# Substitutions in a nanobody against a redoxin from Abiotrophia

## The target surface

The nanobody covers a patch of an Abiotrophia redoxin family protein where a helix runs into a loop, with a strand and a second loop nearby. This surface mixes nonpolar side chains, positively charged residues and exposed backbone. All structures and effects on binding described here are predicted by computation rather than measured in a laboratory.

Target sequence: MSHFTRKFWQVLGLVSLSSGCLAACQPHQEASNANKTASATQTNTSSQKQEAGQSLSGTFQDIHGKTYKLEDLRGKKVYIKFWASWCSICLAGLKDVDALADESNQGNDVVVLSMVAPEIRNEKPLADFTKWFSGLDYTHLPVLVDQSGDFMKQLGVVAYPTSAFINSKGELVKVQLGHMDRQSVLDQLASMD

Starting nanobody: QVQLVESGGGLVQAGGTLKLSCAASGSTSDIALMAWYRQAPGKQRELVASIIRAGFTNYADSVKGRFTISKDNAENTLYLRMNSLKPEDTAVYYCKAYDFTRDYVEEYWGQGTQVTVSS

Co-folded model of the target and the binder:
Amino acid sequence: MSHFTRKFWQVLGLVSLSSGCLAACQPHQEASNANKTASATQTNTSSQKQEAGQSLSGTFQDIHGKTYKLEDLRGKKVYIKFWASWCSICLAGLKDVDALADESNQGNDVVVLSMVAPEIRNEKPLADFTKWFSGLDYTHLPVLVDQSGDFMKQLGVVAYPTSAFINSKGELVKVQLGHMDRQSVLDQLASMD
Amino acid sequence: QVQLVESGGGLVQAGGTLKLSCAASGSTSDIALMAWYRQAPGKQRELVASIIRAGFTNYADSVKGRFTISKDNAENTLYLRMNSLKPEDTAVYYCKAYDFTRDYVEEYWGQGTQVTVSS
């Protein structure tokens, strides 16, 4: 284990991106200059113009090999929880997000997903992750794989857990670092198209 | 290594406008998130605004509608345009970047630029 992963550890906490880009579960933290720091419109152009309306795309497999294409989810609101097996705040919240997936994925206009990145930021290799997860009693939550880590990088997933919200047009409308409770997730979904 | 250098701070009358810049240099190709923070005397450092690599922006409630974050990807420069400034906006403003690698996320801070809003 290289010392780089220890620099990534931050203190655990519940924060939003607006107040606490700092405070979700991190890989091992050693000499933390993170997040005691306090230890986390125009965009994306040379002229300050925001690229509104850009639809997200991507093809992922879940840990069981089922293929998900974000393009196929148009017409539905999408919630994605980004997490890691070593993240204790993430694990404490898995029951609620599994229940949301059970409630939402069977015919509502909402899709609830999660995503992990095997072998990235101290995550288990995929086969080991899948074996470990099969010992948990969460049967409704899809666990998608960001094999390259590029999707997490694009969405600014710099801490776990992180929640992303995608509207029915496939546009990213919120990225929230840190734990979101069930009601906050539901409120965000209700407020978006 | 990423280096961040802020500029554009200064003294301004209430109601005025400033534009802060943060030039990022070094190994910037894996930056996933950039942000502006501020710290008023005797206060904790607080998030003002952020922008992720995909372009989504977020703002603290106290600055929504008045401040605009943006990024020039060609020049690796983060901006904060601050309109309708209030004395309560007086603070040192810091640029922050998160560098995303396979092994970890590294955080970098600028040294800060003072903004003073007189009544």
């Amino acid at each position: 284990m290289s010392h780089f992963t220890r620099k990534f550890w931050q203190v655990l906490g519940l924060v939003s991106l607006s107040s606490g880009c700092l405070a979700a579960c991190q890989p091992h933290q050693e000499a933390s200059n993170a997040n005691k720091t306090a230890s986390a419109t125009q965009t994306n152009t040379s002229s300050q113009k925001q690229e509104a309306g850009q639809s997200l795309s991507g093809t992922f497999q879940d840990i069981h090999g089922k293929t998900y294409k974000l393009e196929d989810l148009r017409g539905k609101k999408v919630y994605i929880k980004f997490w890691a097996s070593w993240c204790s705040i993430c694990l404490a919240g898995l029951k609620d997000v599994d229940a949301l997936a059970d409630e939402s994925n069977q015919g509502n206009d909402v899709v609830v997903l999660s995503m992990v990145a095997p072998e990235i930021r101290n995550e288990k290799p995929l086969a080991d992750f899948t074996k470990w997860f099969s010992g948990l009693d969460y049967t409704h939550l899809p666990v998608l794989v960001d094999q390259s880590g590029d999707f997490m990088k694009q969405l600014g997933v710099v801490a776990y857990p992180t929640s992303a919200f995608i509207n029915s047009k496939g546009e990213l409308v919120k990225v929230q670092l840190g734990h979101m409770d069930r009601q906050s997730v539901l409120d965000q979904l209700a407020s978006m198209d | 290594q990423v280096q961040l250098v802020e500029s554009g701070g200064g003294l301004v009358q209430a109601g005025g406008t400033l534009k802060l810049s943060c030039a990022a240099s070094g190994s910037t190709s894996d930056i996933a998130l950039m942000a502006w923070y501020r710290q008023a005397p005797g206060k904790q450092r607080e998030l003002v605004a952020s922008i992720i690599r995909a372009g989504f922006t977020n703002y603290a409630d106290s600055v929504k509608g008045r401040f605009t974050i943006s990024k020039d990807n060609a020049e690796n420069t983060l901006y904060l345009r601050m309109n309708s400034l209030k004395p309560e906006d007086t603070a040192v403003y810091y640029c922050k970047a998160y560098d995303f690698t396979r092994d970890y996320v590294e955080e970098y801070w600028g040294q800060g630029t003072q903004v003073t809003v007189s009544s």

Numbering is sequential along each chain and follows no antibody scheme. On the target, the helix includes M152, K153, Q154 and L155 and leads into G156 to V158. L172 precedes the strand V173 to V175, and the second loop holds E119 to R121.

The nanobody meets this patch mainly through its three binding loops. CDR1 lies against target K153 and V158, CDR2 spans the helix and strand, and CDR3 reaches from the helix to the second loop. Each design is made from, and compared with, the best one so far, called the incumbent.

## Design 1: A32N/T57H

This pair is predicted to bind far worse, and the starting nanobody remains the incumbent. Binder A32 in CDR1 rests against target K153, while T57 in CDR2 has no steady contact. The variant cannot be placed confidently, so its contacts are unknown. A larger, polar asparagine may fit poorly where alanine sat, though T57H could also contribute.

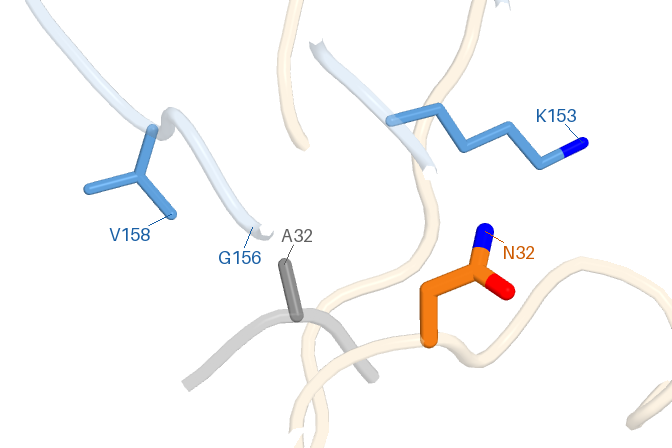
A32N beside target K153, G156 and V158, with the old side chain gray, the new one orange and target residues blue. Each close-up shows one of several predicted models, with close polar atoms joined by dashes; some don't hold up in repeat predictions, and the text doesn't count them.

## Design 2: K96E/Y98G

Predicted binding is far worse with these CDR3 substitutions. In the incumbent, K96 grazes target T37 and Y98 lies against target V158. No reliable pose emerges afterwards. Glycine removes the ring covering V158 and may loosen the loop, but its effect cannot be separated from the charge reversal.

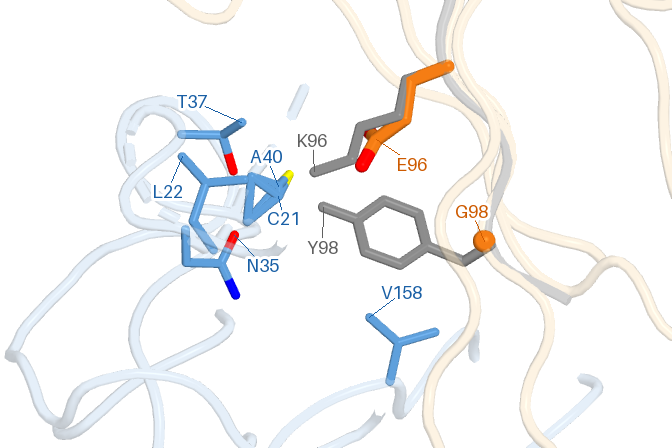
Y98G and K96E with target N35, T37 and V158.

## Design 3: D103R/Y104E/V105T

This CDR3 variant is expected to bind far worse. Binder positions 103 and 104 only brush target R121 before and after. V105 packs against target R121 and V158, whereas threonine keeps V158 and hydrogen-bonds to R121. The pose shifts, and binder F100 gains target V157. These added contacts do not explain the loss, although position 105 may prefer a nonpolar side chain.

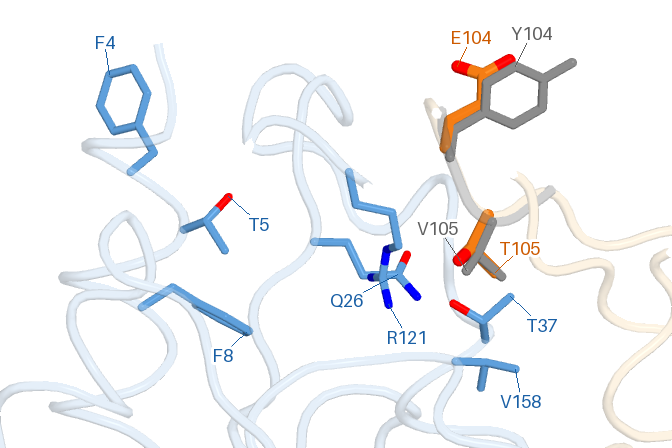
V105T and Y104E near target R121 and V158.

## Design 4: I52M/A54S/Y104W

Together, these are predicted to bind far worse. In CDR2, I52 sits on target L155 and G156, and A54 forms a backbone hydrogen bond with target Q154. Binder Y104 is peripheral. The variant has no dependable pose. Reshaping two residues so close to the helix plausibly disturbs the fit.

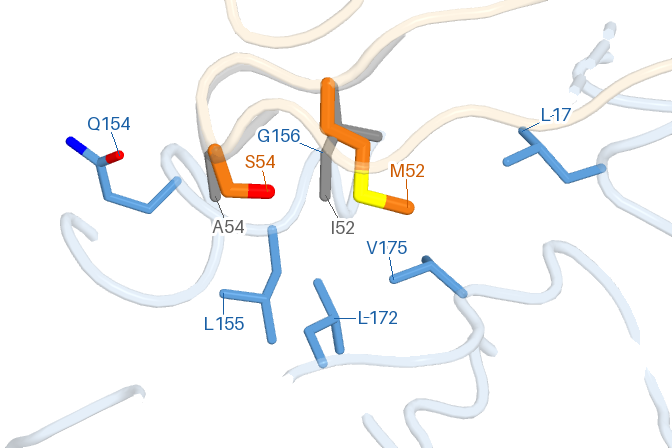
I52M and A54S beside target Q154, L155 and G156.

## Design 5: D30E/F100Y

The modelled result is far worse binding. Glutamate at CDR1 position 30 retains the salt bridge to target K153, and tyrosine at CDR3 position 100 retains packing against target R121, M152 and K153. The overall pose differs, but the contacts leave the loss unexplained. Chemically conservative substitutions are not necessarily harmless.

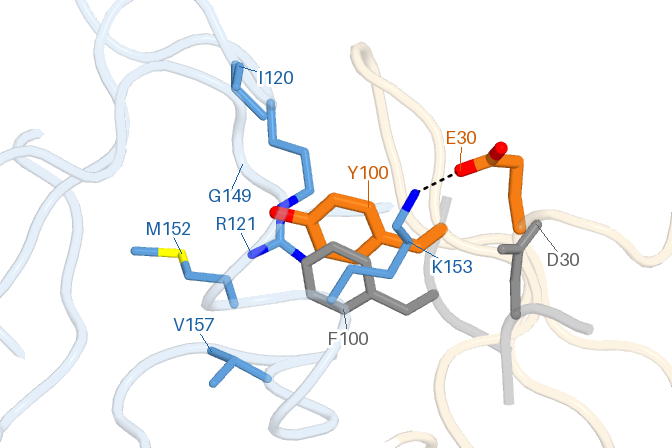
F100Y and D30E with target R121, M152 and K153.

## Design 6: Y59F/T101S

This design is predicted to bind worse. Y59 in CDR2 has no steady partner, while phenylalanine meets target Q48 in a shifted pose. CDR3 position 101 skims target R121 as either threonine or serine. Nothing in these contacts accounts for the decline.

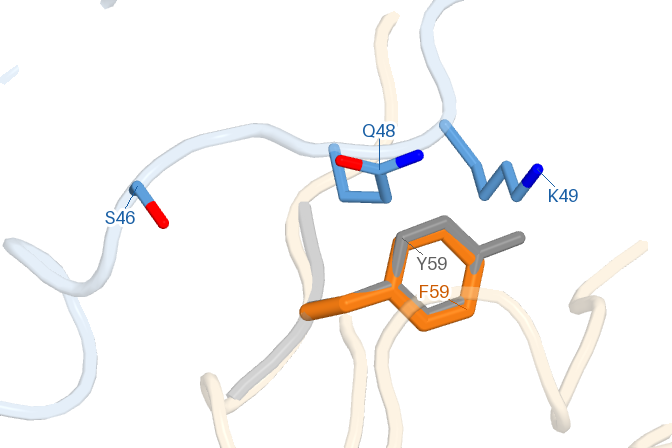
Y59F near target S46, Q48 and K49.

## Design 7: R53L/F56V/D103R

Predicted binding is about the same, so the incumbent stays. In CDR2, leucine at 53 packs against target K153 and Q154 as arginine does. F56 covers target L172, V173 and K174, but the smaller valine reaches only L172. Binder position 103 still grazes target R121. As the pose shifts, binder I52 gains target V175, so gains and losses may cancel.

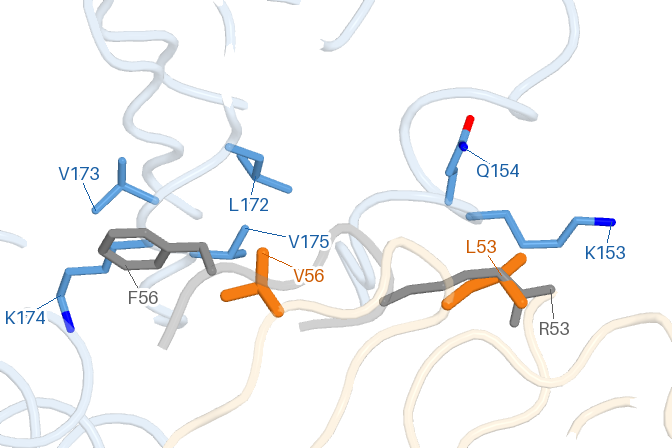
F56V and R53L with target K153, Q154 and L172 to V175.

## Design 8: I51V/I52L/T101V

The computed outcome is far worse binding. Of the three original residues, only I52 is firmly engaged, on target L155 and G156. Binder I51 lacks a steady contact and T101 is marginal. The variant's placement is uncertain. Leucine matches isoleucine in size but branches farther from the backbone, so shape may matter at 52.

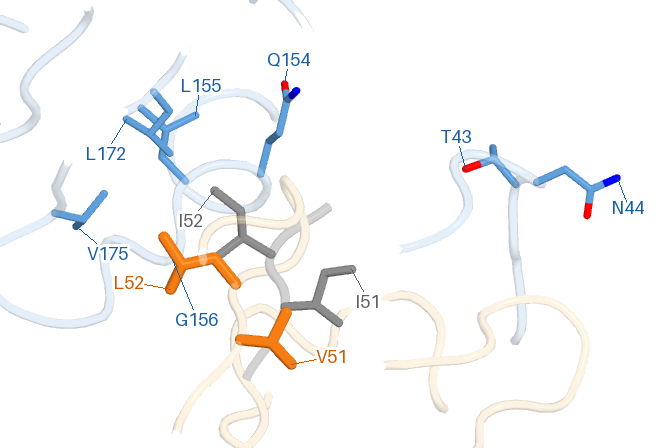
I52L and I51V near target L155, G156 and V175.

## Design 9: N58D/D103E

This pair is predicted to bind better and becomes the incumbent, carrying both substitutions forward. CDR2 position 58 has no steady contact before or after, and CDR3 position 103 stays at the edge of target R121. The pose differs, but no new contact at either position explains the gain. The added negative charge at 58 might suit a patch bearing lysines and arginine, though neither substitution is tested alone.

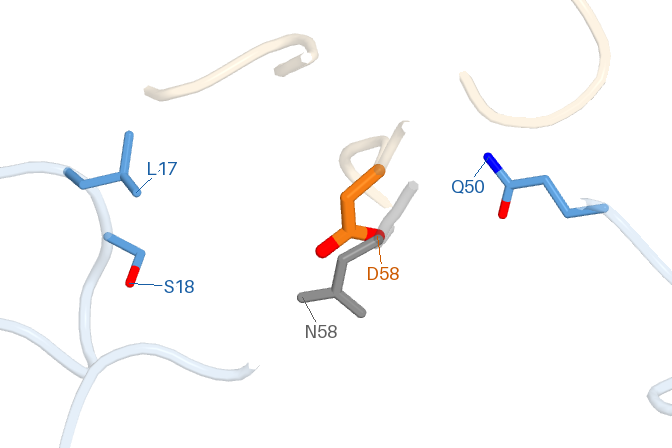
N58D with target L17, S18 and Q50.

## Design 10: L33H/Y98L/R102V

Against the new incumbent, this variant is expected to bind far worse. L33 in CDR1 and Y98 in CDR3 both cover target V158. R102 in CDR3 lies on target I120 and makes a backbone hydrogen bond with target R121. No trustworthy pose is found afterwards, perhaps because the hold on two target loops is disturbed at once.

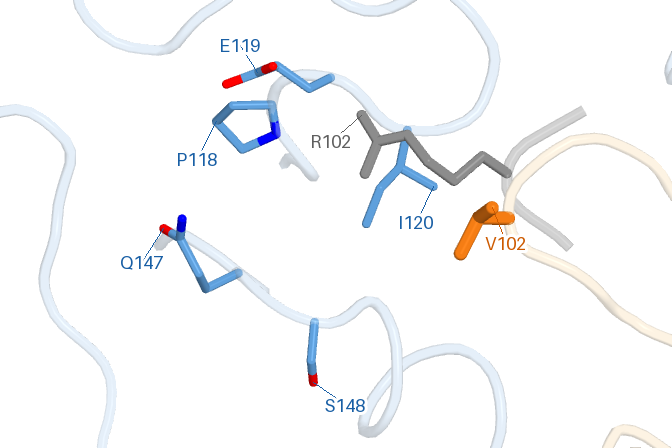
R102V beside target P118, E119 and I120.

## Design 11: R102E/E106T

These CDR3 substitutions make predicted binding far worse. In a shifted pose, glutamate at 102 keeps the backbone bond to target R121 but loses the packing against target I120. Binder position 106 has no steady contact in either form. Arginine's long side chain may therefore supply something that the backbone bond alone cannot.

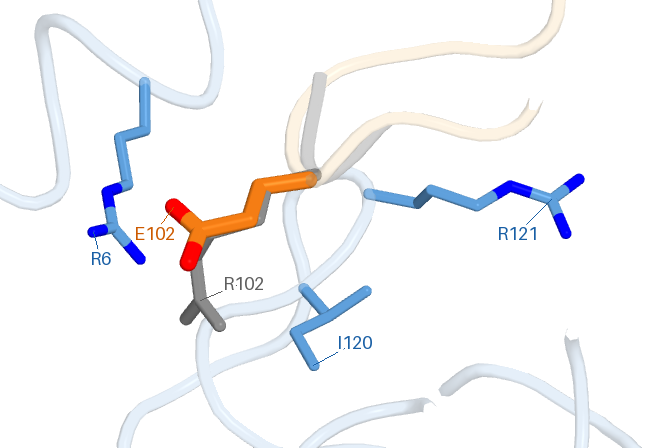
R102E with target I120 and R121.

## Design 12: T57R/E107D

The nanobody is predicted to bind worse with this pair. Neither position 57 in CDR2 nor 107 in CDR3 holds a steady target contact, before or after. The pose shifts, and the cause is not apparent from the contacts.

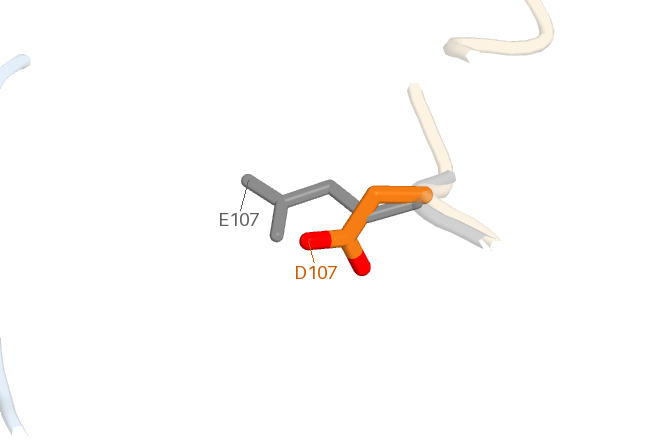
E107D, with no target residue close enough to be drawn.

## Design 13: R102G/E103K/Y104I

Modelled binding is worse. Glycine at CDR3 position 102 only brushes target I120 and loses the backbone bond to target R121. In a different pose, binder K103 takes over that bond, while position 104 remains marginal. As in design 11, reduced packing on I120 is a plausible cost.

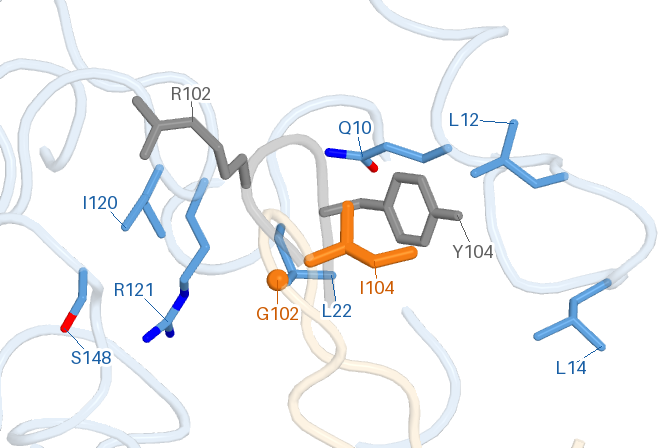
R102G and Y104I near target I120, R121 and S148.

## Design 14: F56L/Y104E/V105I

This design is predicted to bind better, and all three substitutions pass into the incumbent. Leucine at CDR2 position 56 covers target L172 through V175, as phenylalanine does in the previous incumbent. In CDR3, position 104 still grazes target R121, and isoleucine at 105 keeps valine's contacts with target R121 and V158.

The pose differs while these partners stay the same, so a better nonpolar fit is only an inference, and no single substitution earns the credit. Y104E also appears in design 3, which shows how one substitution can accompany opposite outcomes.

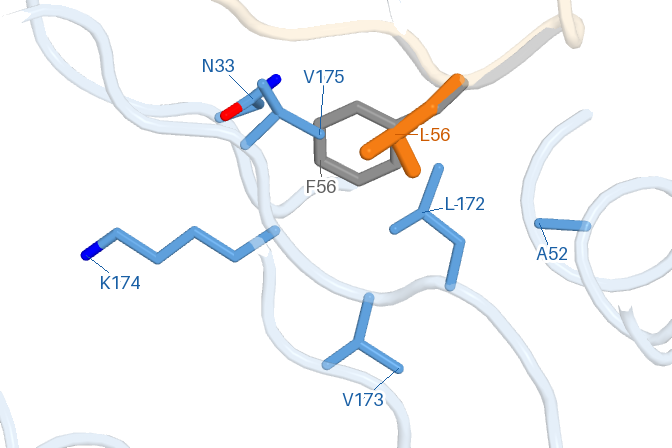
F56L beside target L172, V173, K174 and V175.

## Design 15: I52G/Y59E

Far worse binding is predicted for this CDR2 pair. Glycine at 52 gives up the packing on target L155 and G156, while position 59 has no steady contact either way. The pose shifts, and binder R102 loses a hydrogen bond that the incumbent makes to the backbone of target E119. Removing support in one loop may thus unsettle another.

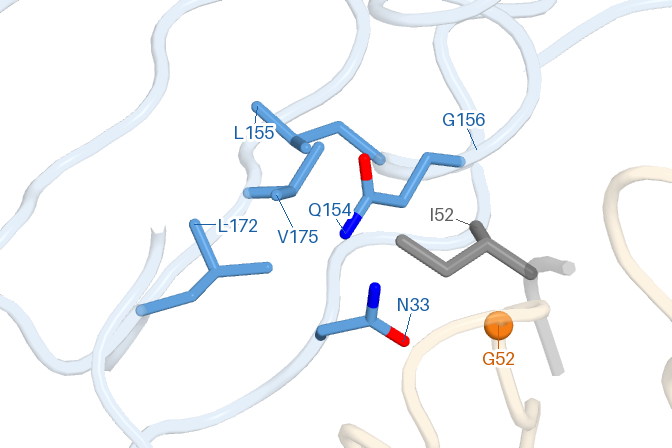
I52G with target L155, G156 and V175.

## Design 16: I52L/R102Y

This combination is computed to bind far worse. Leucine at CDR2 position 52 keeps target L155 but trades G156 for V175. Tyrosine at CDR3 position 102 loses the hydrogen bonds to target E119 and R121 and scarcely reaches I120. In the shifted pose, binder F100 gains target R121 and binder L33 loses target V158. Either substitution could be costly, though more contacts disappear at 102.

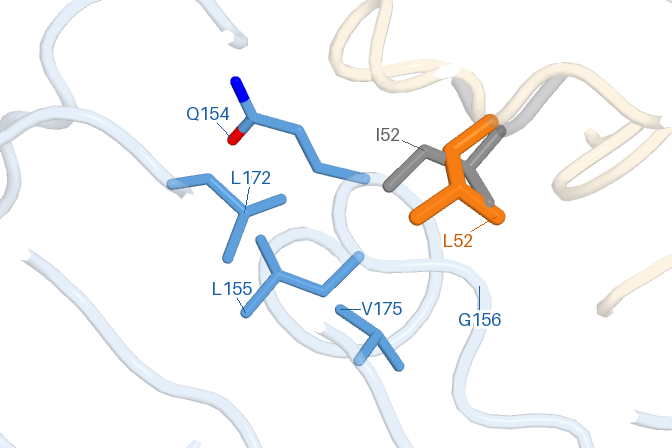
I52L near target L155, G156 and V175.

## Design 17: I52L/F100I

Here the prediction is far worse binding. Leucine at 52 again exchanges target G156 for V175. In the incumbent's CDR3, F100 lies across target G149, M152 and K153. In a different pose, isoleucine keeps K153 but otherwise meets target G156 and V158. A branched side chain may be a poor replacement for a flat ring on this helix, although I52L clouds the comparison.

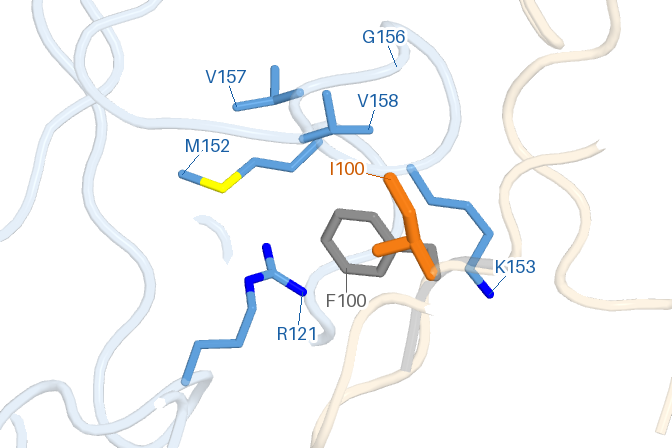
F100I with target M152, K153, G156 and V158.

## Design 18: I52T/D58N/F100Q

This variant is predicted to bind far worse. In CDR2, threonine at 52 keeps target L155 and G156, and restoring asparagine at 58 replaces a faint touch on target N35 with packing on Q50. The pose differs, and glutamine at CDR3 position 100 leaves target G149 and M152, lies against R121 and K153, and hydrogen-bonds to the V157 backbone. That bond may not repay the cost of burying polar groups where nonpolar ones sat.

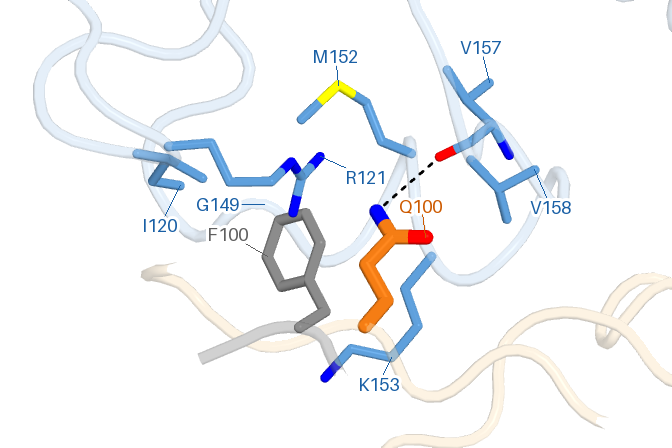
F100Q beside target R121, M152, K153 and V157.

## The final design

Design 14 is the best overall, carrying F56L/N58D/D103E/Y104E/V105I. It is predicted to bind far better than the starting nanobody, and its interface is modelled with confidence.

Final nanobody: QVQLVESGGGLVQAGGTLKLSCAASGSTSDIALMAWYRQAPGKQRELVASIIRAGLTDYADSVKGRFTISKDNAENTLYLRMNSLKPEDTAVYYCKAYDFTREEIEEYWGQGTQVTVSS

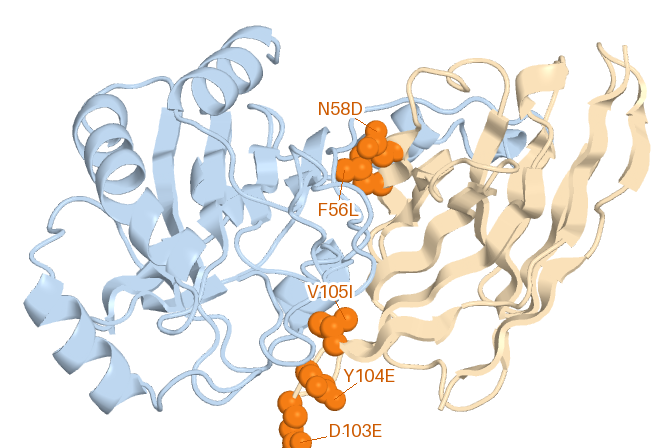
The whole final complex, with the target pale blue, the binder pale orange and the side chains that differ from the start as orange spheres.

## What this target wants from a binder

The predictions favor nonpolar coverage of the target's helix and the loop after it. Binder I52 fits against target L155 and G156, and binder F100 against target G149, M152 and K153. Every design that replaces either is predicted to bind far worse, even with a close chemical relative, although other substitutions always come along. Binder L33, Y98 and I105 surround target V158, and leucine at binder position 56 suits the strand.

Polar contacts frame this core. The favored design keeps binder D30 paired with target K153 and small alanines at 32 and 54, the latter bonded through its backbone to target Q154. It also keeps arginine at 102, which packs on target I120 and hydrogen-bonds to the backbone on either side. Acidic residues at the binder's peripheral positions 58, 103 and 104 accompany the predicted gains, but designs adding them at 59, 96 or 102 fare far worse, so negative charge is no general remedy.

The predictions argue against glycine or newly polar side chains at the nonpolar contacts, and against replacing R102. They favor preserving the core while adjusting nonpolar shape at 56 and 105 and charge at the rim.